The target, a type II toxin-antitoxin system RelE/ParE family toxin from Gemmatimonas sp.: MALIAEFHPEARAEFDAAMEYYELVRPRLGSAFLAEVQAATAYAQRLPQAGAPVSDDLRRTFIRRFPYYLLYATEATRIYILAVAHFRRRPGYWRSRSGA

The starting design, a 93-residue minibinder: DALLERIREALGGFSEEDYRYAYREQRRPPKVFGELMSREAFLASLRRVRASGEAPDIQGIKNLVMSEFLNAYEAQVGEEEDLEDFDDEKYLQ

Predicted complex (target, then binder):
């Protein structure tokens, strides 16, 4: 039984903004980013414990080629993606997203 | 290439494509990892992660190794601001 993937609104905004940025850099780079995010999402859905631990209930999996990671929580029926996080962002900038 | 041979030795049991992937990741010079992810530190991390048995595949190994170096960088610089001069196009090469 596969976990569904859901994105926090701010993580979706990060994903959309990054995709737009890369498309401006050169053609098809935005769609390449999309493909790699989809692959990383599928990996986390299939093997949620293969992400590197960040805190008690958060893990991250690194996106191929691009300087981003997916930060997620694993729940009973879903992975909840809290961030599509660029390496340049300050540590823990996503912490307010975890709900308490 | 001597680095690629050492990666094969450190990992063992993965495909040639997986070794080349790990090789490319070590050679990427993102400013956030550059000085912290030396060749020897990278190989030491690979060996430790492989021996731990925690990773199910090469992506799992990448997750643990990359997270180790990102954690170390974050501890070095603190939590105050984003890195202003990250060059995405250079990283993508």
């Amino acid at each position: 039984m596969a976990l569904i993937a859901e994105f926090h609104p701010e993580a979706r905004a990060e994903f959309d903004a990054a995709m737009e940025y890369y498309e401006l850099v050169r053609p098809r780079l935005g769609s390449a980013f999309l493909a790699e995010v989809q692959a990383a999402t599928a990996y986390a859905q299939r093997l949620p414990q293969a992400g590197a631990p960040v805190s008690d209930d958060l893990r991250r999996t690194f996106i191929r080629r691009f300087p981003y990671y997916l930060l997620y929580a694993t729940e009973a029926t879903r992975i909840y993606i809290l961030a599509v996080a660029h390496f340049r962002r300050r540590p823990g900038y996503w912490r307010s997203r975890s709900g308490a | 290439d001597a680095l690629l041979e050492r990666i094969r030795e450190a990992l063992g049991g993965f495909s040639e494509e997986d070794y080349r992937y790990a090789y490319r990741e070590q050679r990427r010079p993102p400013k956030v990892f550059g000085e912290l992810m030396s060749r020897e530190a990278f190989l030491a991390s690979l060996r430790r992660v492989r021996a731990s048995g925690e990773a199910p595949d090469i992506q799992g190994i990448k997750n643990l190794v990359m997270s180790e170096f990102l954690n170390a960088y974050e501890a070095q610089v603190g939590e105050e601001e984003d890195l202003e001069d990250f060059d995405d196009e250079k990283y993508l090469q």

The site centers on target strand residues R60, T61 and F62, which, along with Y43, meet binder helix 4. The binder's following loop runs along the target's arginine-rich F87 to P91 loop, and binder helix 5 reaches target Y22, F66 and P67. All structures and effects on binding here come from computational prediction, and none is measured. Each variant is made from and compared with the template, the best design so far.

## Variant 1: R28P + L83Y

Binder R28, in helix 2, lies against target R65, while binder loop residue L83 touches target R88 and shares a backbone hydrogen bond with it. The variant is a much poorer predicted binder. Y83 keeps these interactions, but P28 has no steady partner, and binder Y21 loses target R64. Proline may distort helix 2, although the mutations are not tested separately.

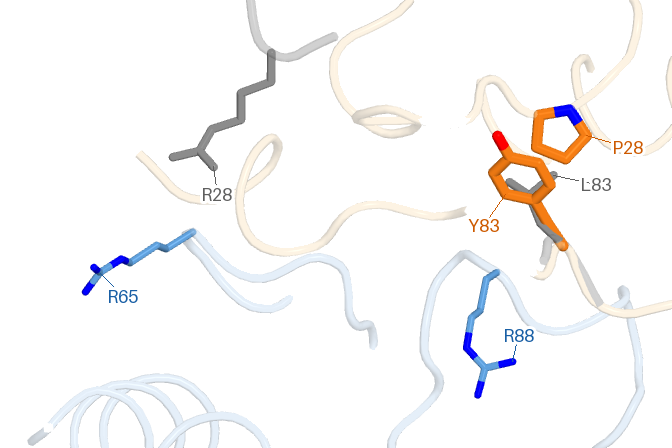
L83Y and R28P with target R65 and R88, showing old side chains in gray, new ones in orange and target residues in blue. The close-ups each come from a single predicted structure, whose polar contacts are dashed; only those that persist from model to model count as bonds in the text.

## Variant 2: S45A

Binder S45 sits in helix 3 and makes no steady target contact. Alanine here gives a poorer predicted binder. A45 is also off the interface, yet binder Y21 loses target R64. The local contacts do not explain this result.

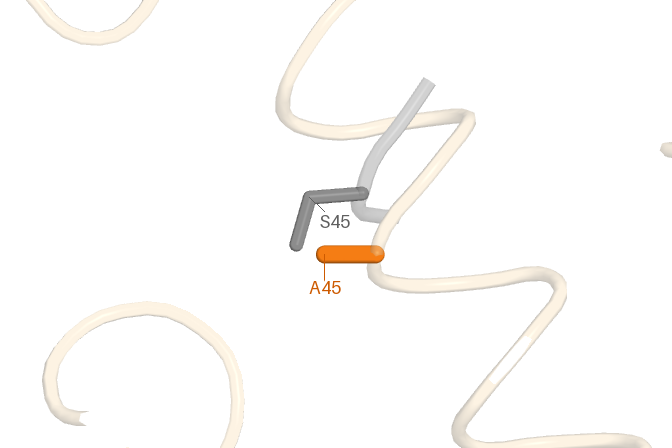
S45A, with no target residue near enough to draw.

## Variant 3: D57M

Binder D57, in the loop before helix 4, rests against target Y43 and hydrogen-bonds to it. The mutation produces a much poorer predicted binder. M57 does not engage the target, and nearby binder Q59 loses its hydrogen bond to the target F62 backbone. Methionine cannot match a carboxylate as a hydrogen-bond acceptor, so an anchor for this region is probably lost.

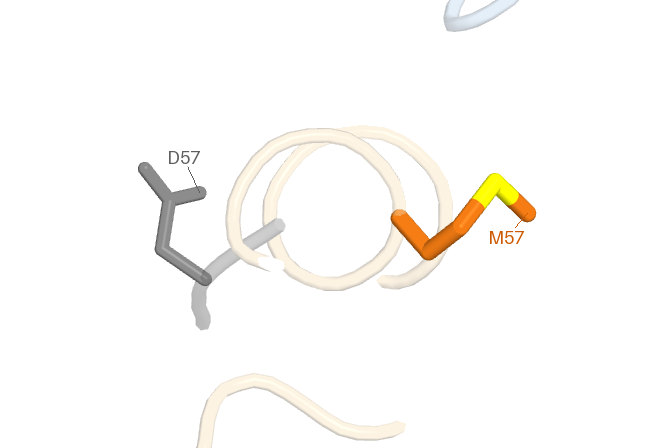
D57M, with the old binder overlaid on the new pose and no target residue close enough to show.

## Variant 4: P29N

Binder P29 lies in helix 2 without a steady target partner. With asparagine, the design is a better predicted binder and becomes the template. N29 adds no contact, so the benefit is presumably indirect: replacing proline restores a backbone NH and may ease the helix geometry.

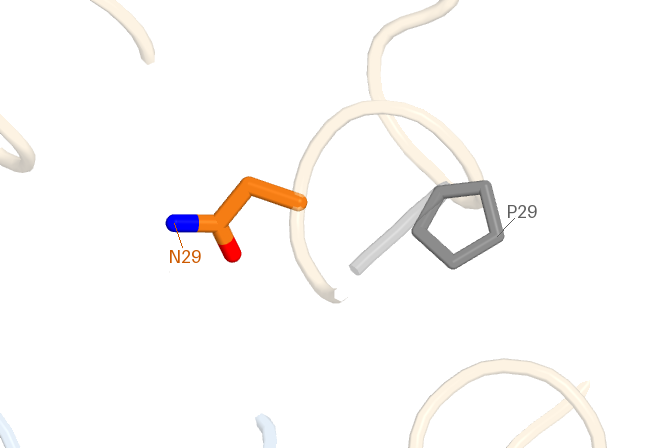
P29N, with the old binder overlaid on the new pose and no target residue within drawing range.

## Variant 5: S67I + E79I

Binder S67, in helix 4, hydrogen-bonds to target R60 and touches target F62; binder loop residue E79 meets target P91. The result is a much poorer predicted binder. I79 still meets P91, whereas I67 lies against target A52 and R60 without the side-chain hydrogen bond. A branched, nonpolar group may fit badly where serine sits, though either mutation could contribute.

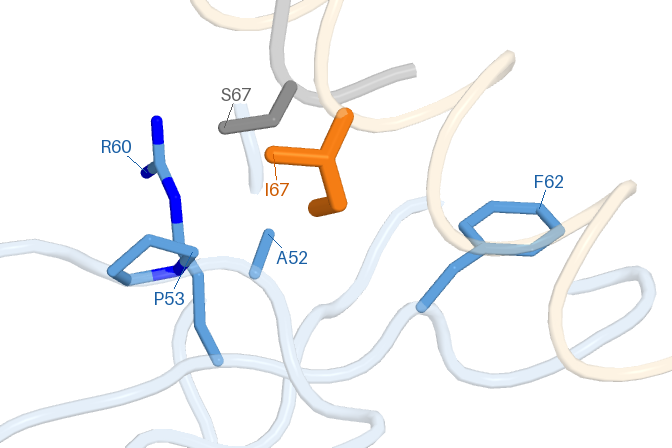
S67I among target A52, P53, R60 and F62.

## Variant 6: E74Q

Binder E74, in helix 4, contacts target P91. Predicted binding is about the same with glutamine, and the template is retained. Q74 keeps that contact and adds a hydrogen bond to the target R89 backbone. The new bond may simply offset the loss of negative charge near an arginine-rich loop.

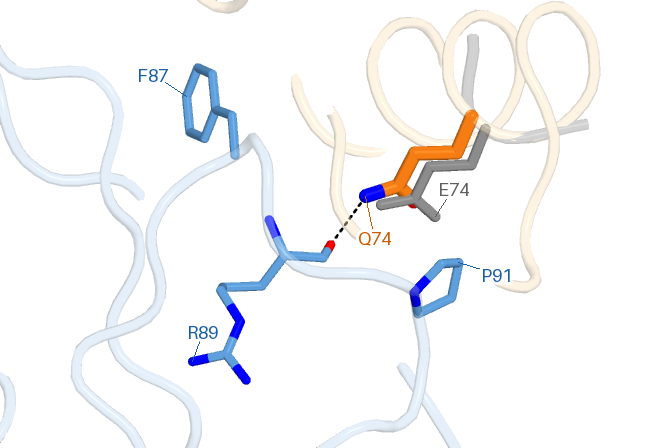
E74Q beside target F87, R89 and P91.

## Variant 7: P30R + K90E

Neither binder P30, in helix 2, nor binder K90, in helix 5, steadily touches the target. Together the mutations make a better predicted binder, and both join the template. The new residues also lack steady contacts, but a close approach between the positive charges of binder R28 and target R65 disappears. That relief, removal of another helical proline, or added negative charge facing a basic site could each help.

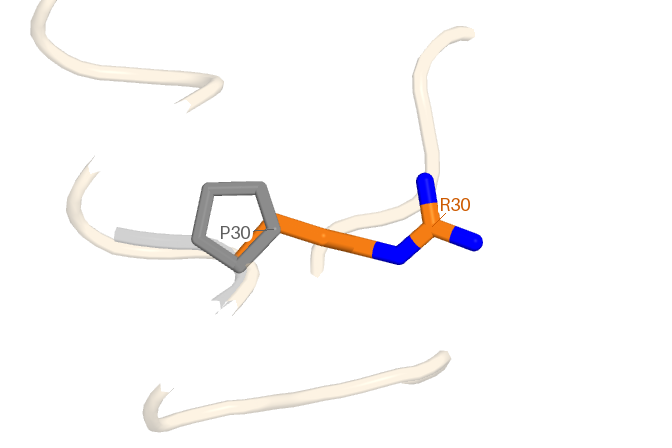
P30R, with no target residue close enough to appear.

## Variant 8: Q59N + L92K

Binder Q59, in helix 4, touches target Y43 and hydrogen-bonds to the target F62 backbone. Binder L92, in helix 5, nestles among target Y22, L29, R65 and F66. This pair yields a poorer predicted binder. The shorter N59 keeps Y43 but loses the hydrogen bond, while K92 leaves the largely hydrophobic patch for target V25 and the like-charged R26. Either change could be costly.

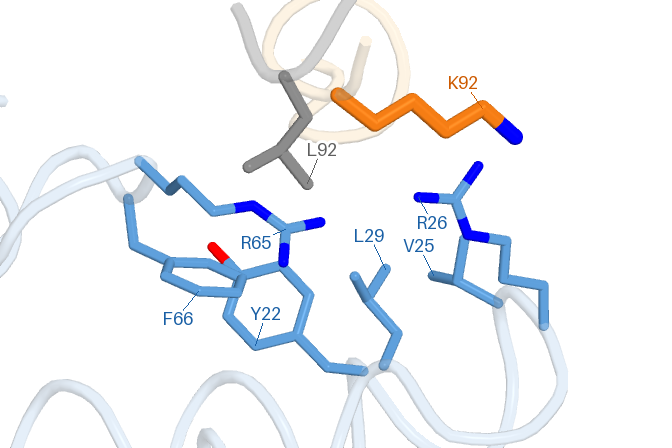
L92K with target Y22, V25, R26, L29, R65 and F66.

## Variant 9: L70V + Y91F

Binder L70, in helix 4, contacts target F62, Y69 and F87; binder Y91, in helix 5, contacts target F66, P67 and F87. The variant is a poorer predicted binder. V70 reaches only target R60 and F62, and F91 loses F87. Trimming these side chains probably loosens the fit against the aromatic surface, even though binder V32 and F33 now touch F87.

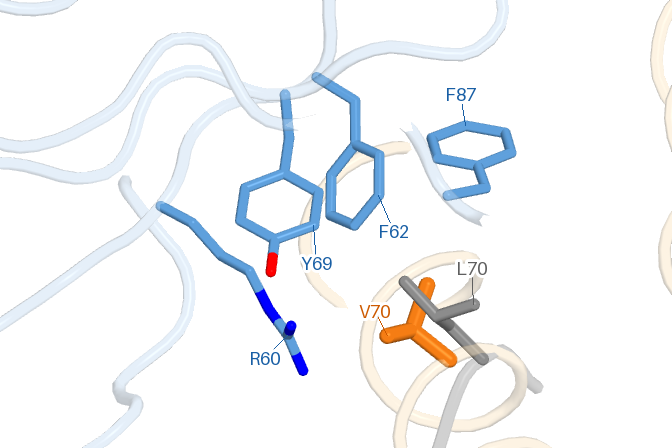
L70V with target R60, F62, Y69 and F87.

## Variant 10: R28P + Q59S

In the template, binder R28 leans on target R65, and binder Q59 spans target Y43 and the F62 backbone. Changing both gives a poorer predicted binder. P28 loses R65, and S59 keeps Y43 without the backbone hydrogen bond. Serine, like asparagine, seems too short to make that bond, but the proline prevents a clean attribution.

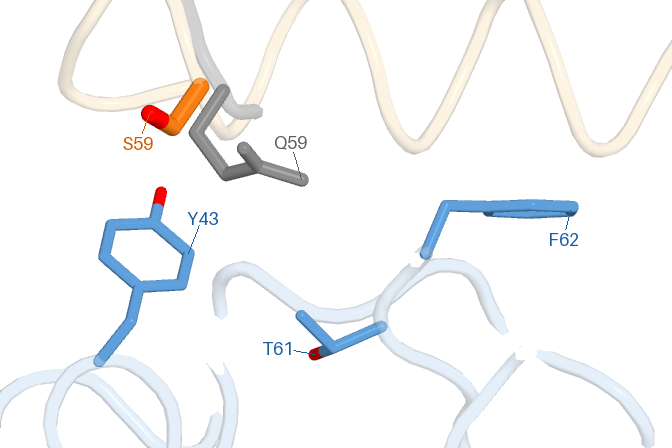
Q59S near target Y43, T61 and F62.

## Variant 11: N71W

Binder N71, in helix 4, hydrogen-bonds to target R60. Tryptophan leaves predicted binding essentially unchanged and is not adopted. W71 gives up the bond and rests on target V54, so new nonpolar contact may compensate for the polar one.

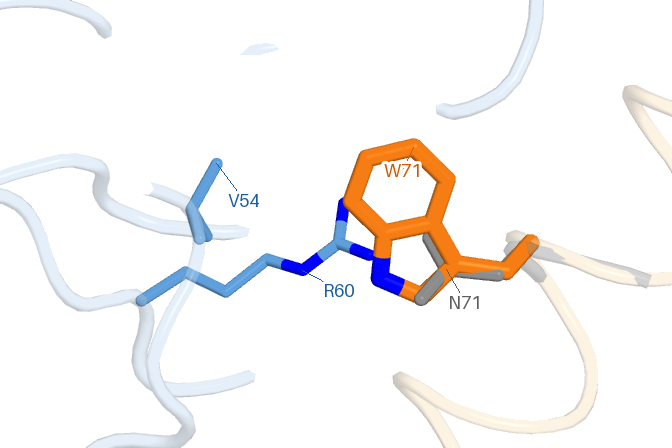
N71W with target V54 and R60.

## Variant 12: M66R + L83E

Binder M66, in helix 4, lies against target F62 and F87, and binder L83 pairs with the target R88 backbone. A much poorer predicted binder results. E83 preserves the R88 interactions, but R66 loses target F87, as does binder F86. Placing a charge on this hydrophobic surface is a plausible cause, although a cost from L83E cannot be excluded.

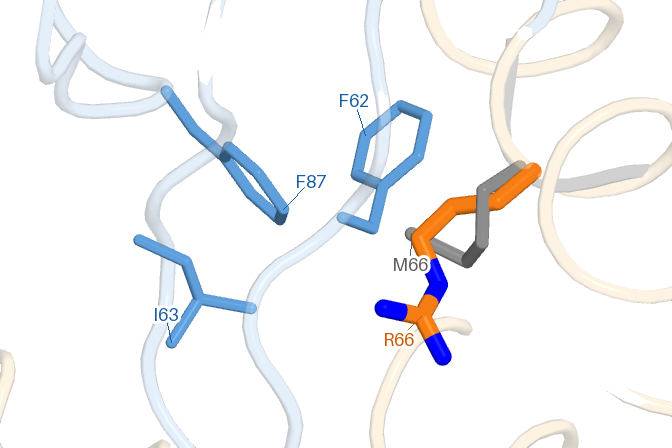
M66R beside target F62, I63 and F87.

## Variant 13: E80K

Binder loop residue E80 only grazes target R90. Reversing its charge gives a comparable predicted binder, so the template stands. K80 is just as marginal a contact, probably too peripheral for its charge to matter much.

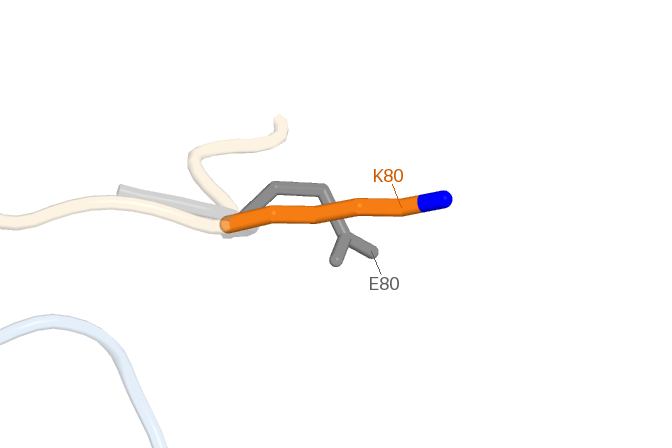
E80K, with no target residue near enough to include.

## Variant 14: P56I

Binder P56, in the loop before helix 4, touches target L47 and A50. The variant is neither a better nor a poorer predicted binder, and proline stays. I56 retains only L47, suggesting that this position tolerates a different nonpolar shape.

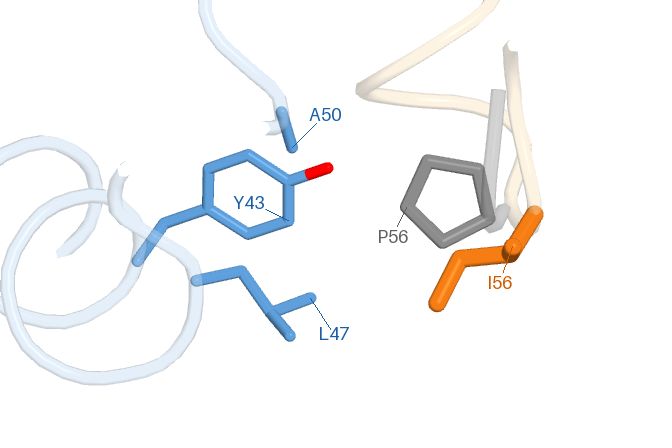
P56I with target Y43, L47 and A50.

## Variant 15: E54K + K62L

Binder loop residue E54 has no steady partner, while binder K62, in helix 4, touches target F62 and hydrogen-bonds to the target I63 backbone. The combination is a better predicted binder and becomes the template. Neither new residue steadily contacts the target. However, binder E25 and R28 now hydrogen-bond to the target R65 backbone, though the charges of R28 and R65 draw close again. Helix 2 may settle more favorably, but neither mutation can be credited alone.

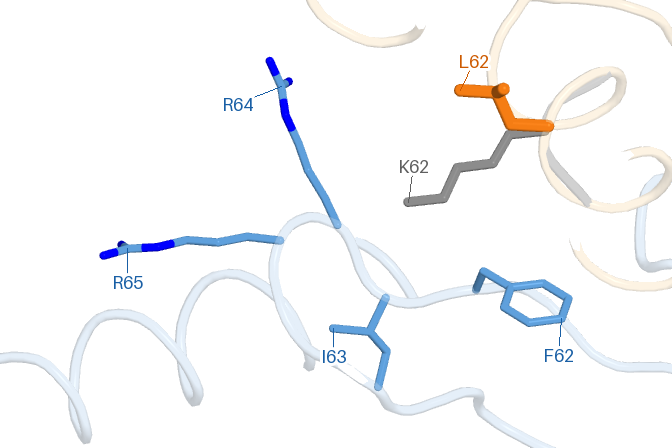
K62L with target F62, I63, R64 and R65.

## Variant 16: E79L

Binder loop residue E79 rests against target P91. Leucine makes little difference to predicted binding and is not carried forward. L79 keeps the contact, which apparently needs no charge. This tolerance points toward S67I as the problem in variant 5, without proving it.

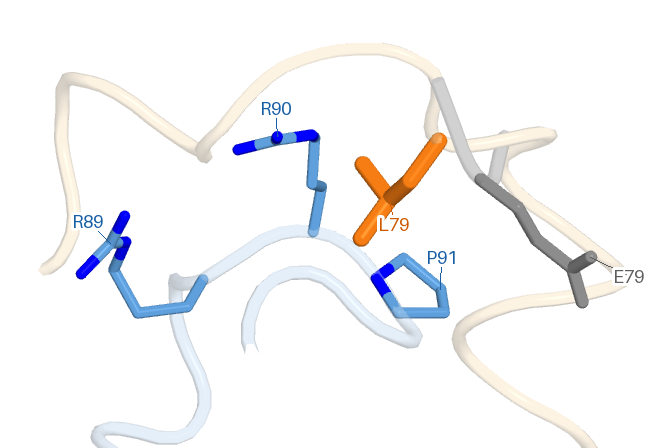
E79L alongside target R89, R90 and P91.

## The resulting design

The best design is variant 15, a much better predicted binder than the start, carrying P29N + P30R + E54K + K62L + K90E: DALLERIREALGGFSEEDYRYAYREQRRNRKVFGELMSREAFLASLRRVRASGKAPDIQGILNLVMSEFLNAYEAQVGEEEDLEDFDDEEYLQ

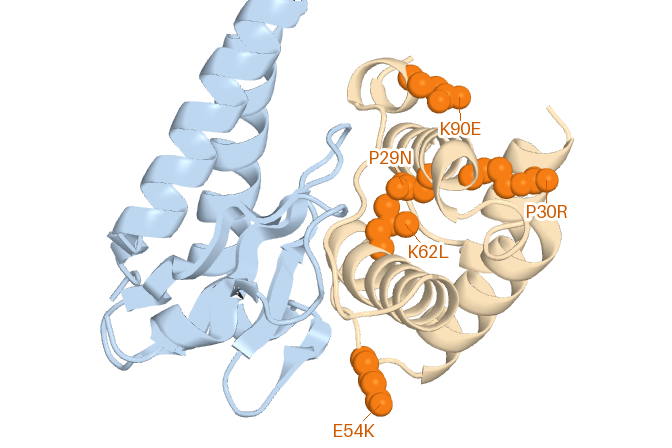
The final complex, with the target pale blue, the binder pale orange and side chains that differ from the start as orange spheres.

## What the target wants

The predictions favor a nonpolar center with well-placed polar groups around it. Binder M66 and L70 cover the aromatic surface of target F62, Y69 and F87. Binder F86, Y91 and L92 supply large aromatic or aliphatic side chains around target Y22, F66 and P67. Variants that trim or add charge to these groups fare worse, although each carries a second mutation.

Among the polar positions, the predictions favor an acceptor such as aspartate at binder 57 for target Y43. Less directly, they support glutamine's reach at binder 59 for the target F62 backbone, and a small polar residue at binder 67 for target R60. Binder N63 hydrogen-bonds to target T61, binder D82 forms salt bridges with target R89 and R90, and binder D88 hydrogen-bonds to target Y22 and H86, but these positions are untested. Binder positions 56, 71, 74, 79 and 80 each tolerate the single mutation tried.

None of the retained mutations places a residue in steady contact with the target. The predictions thus favor preserving the central contacts and adjusting the scaffold around them, while avoiding proline in helix 2, bulk at binder 67 and positive charge at binder 66 or 92.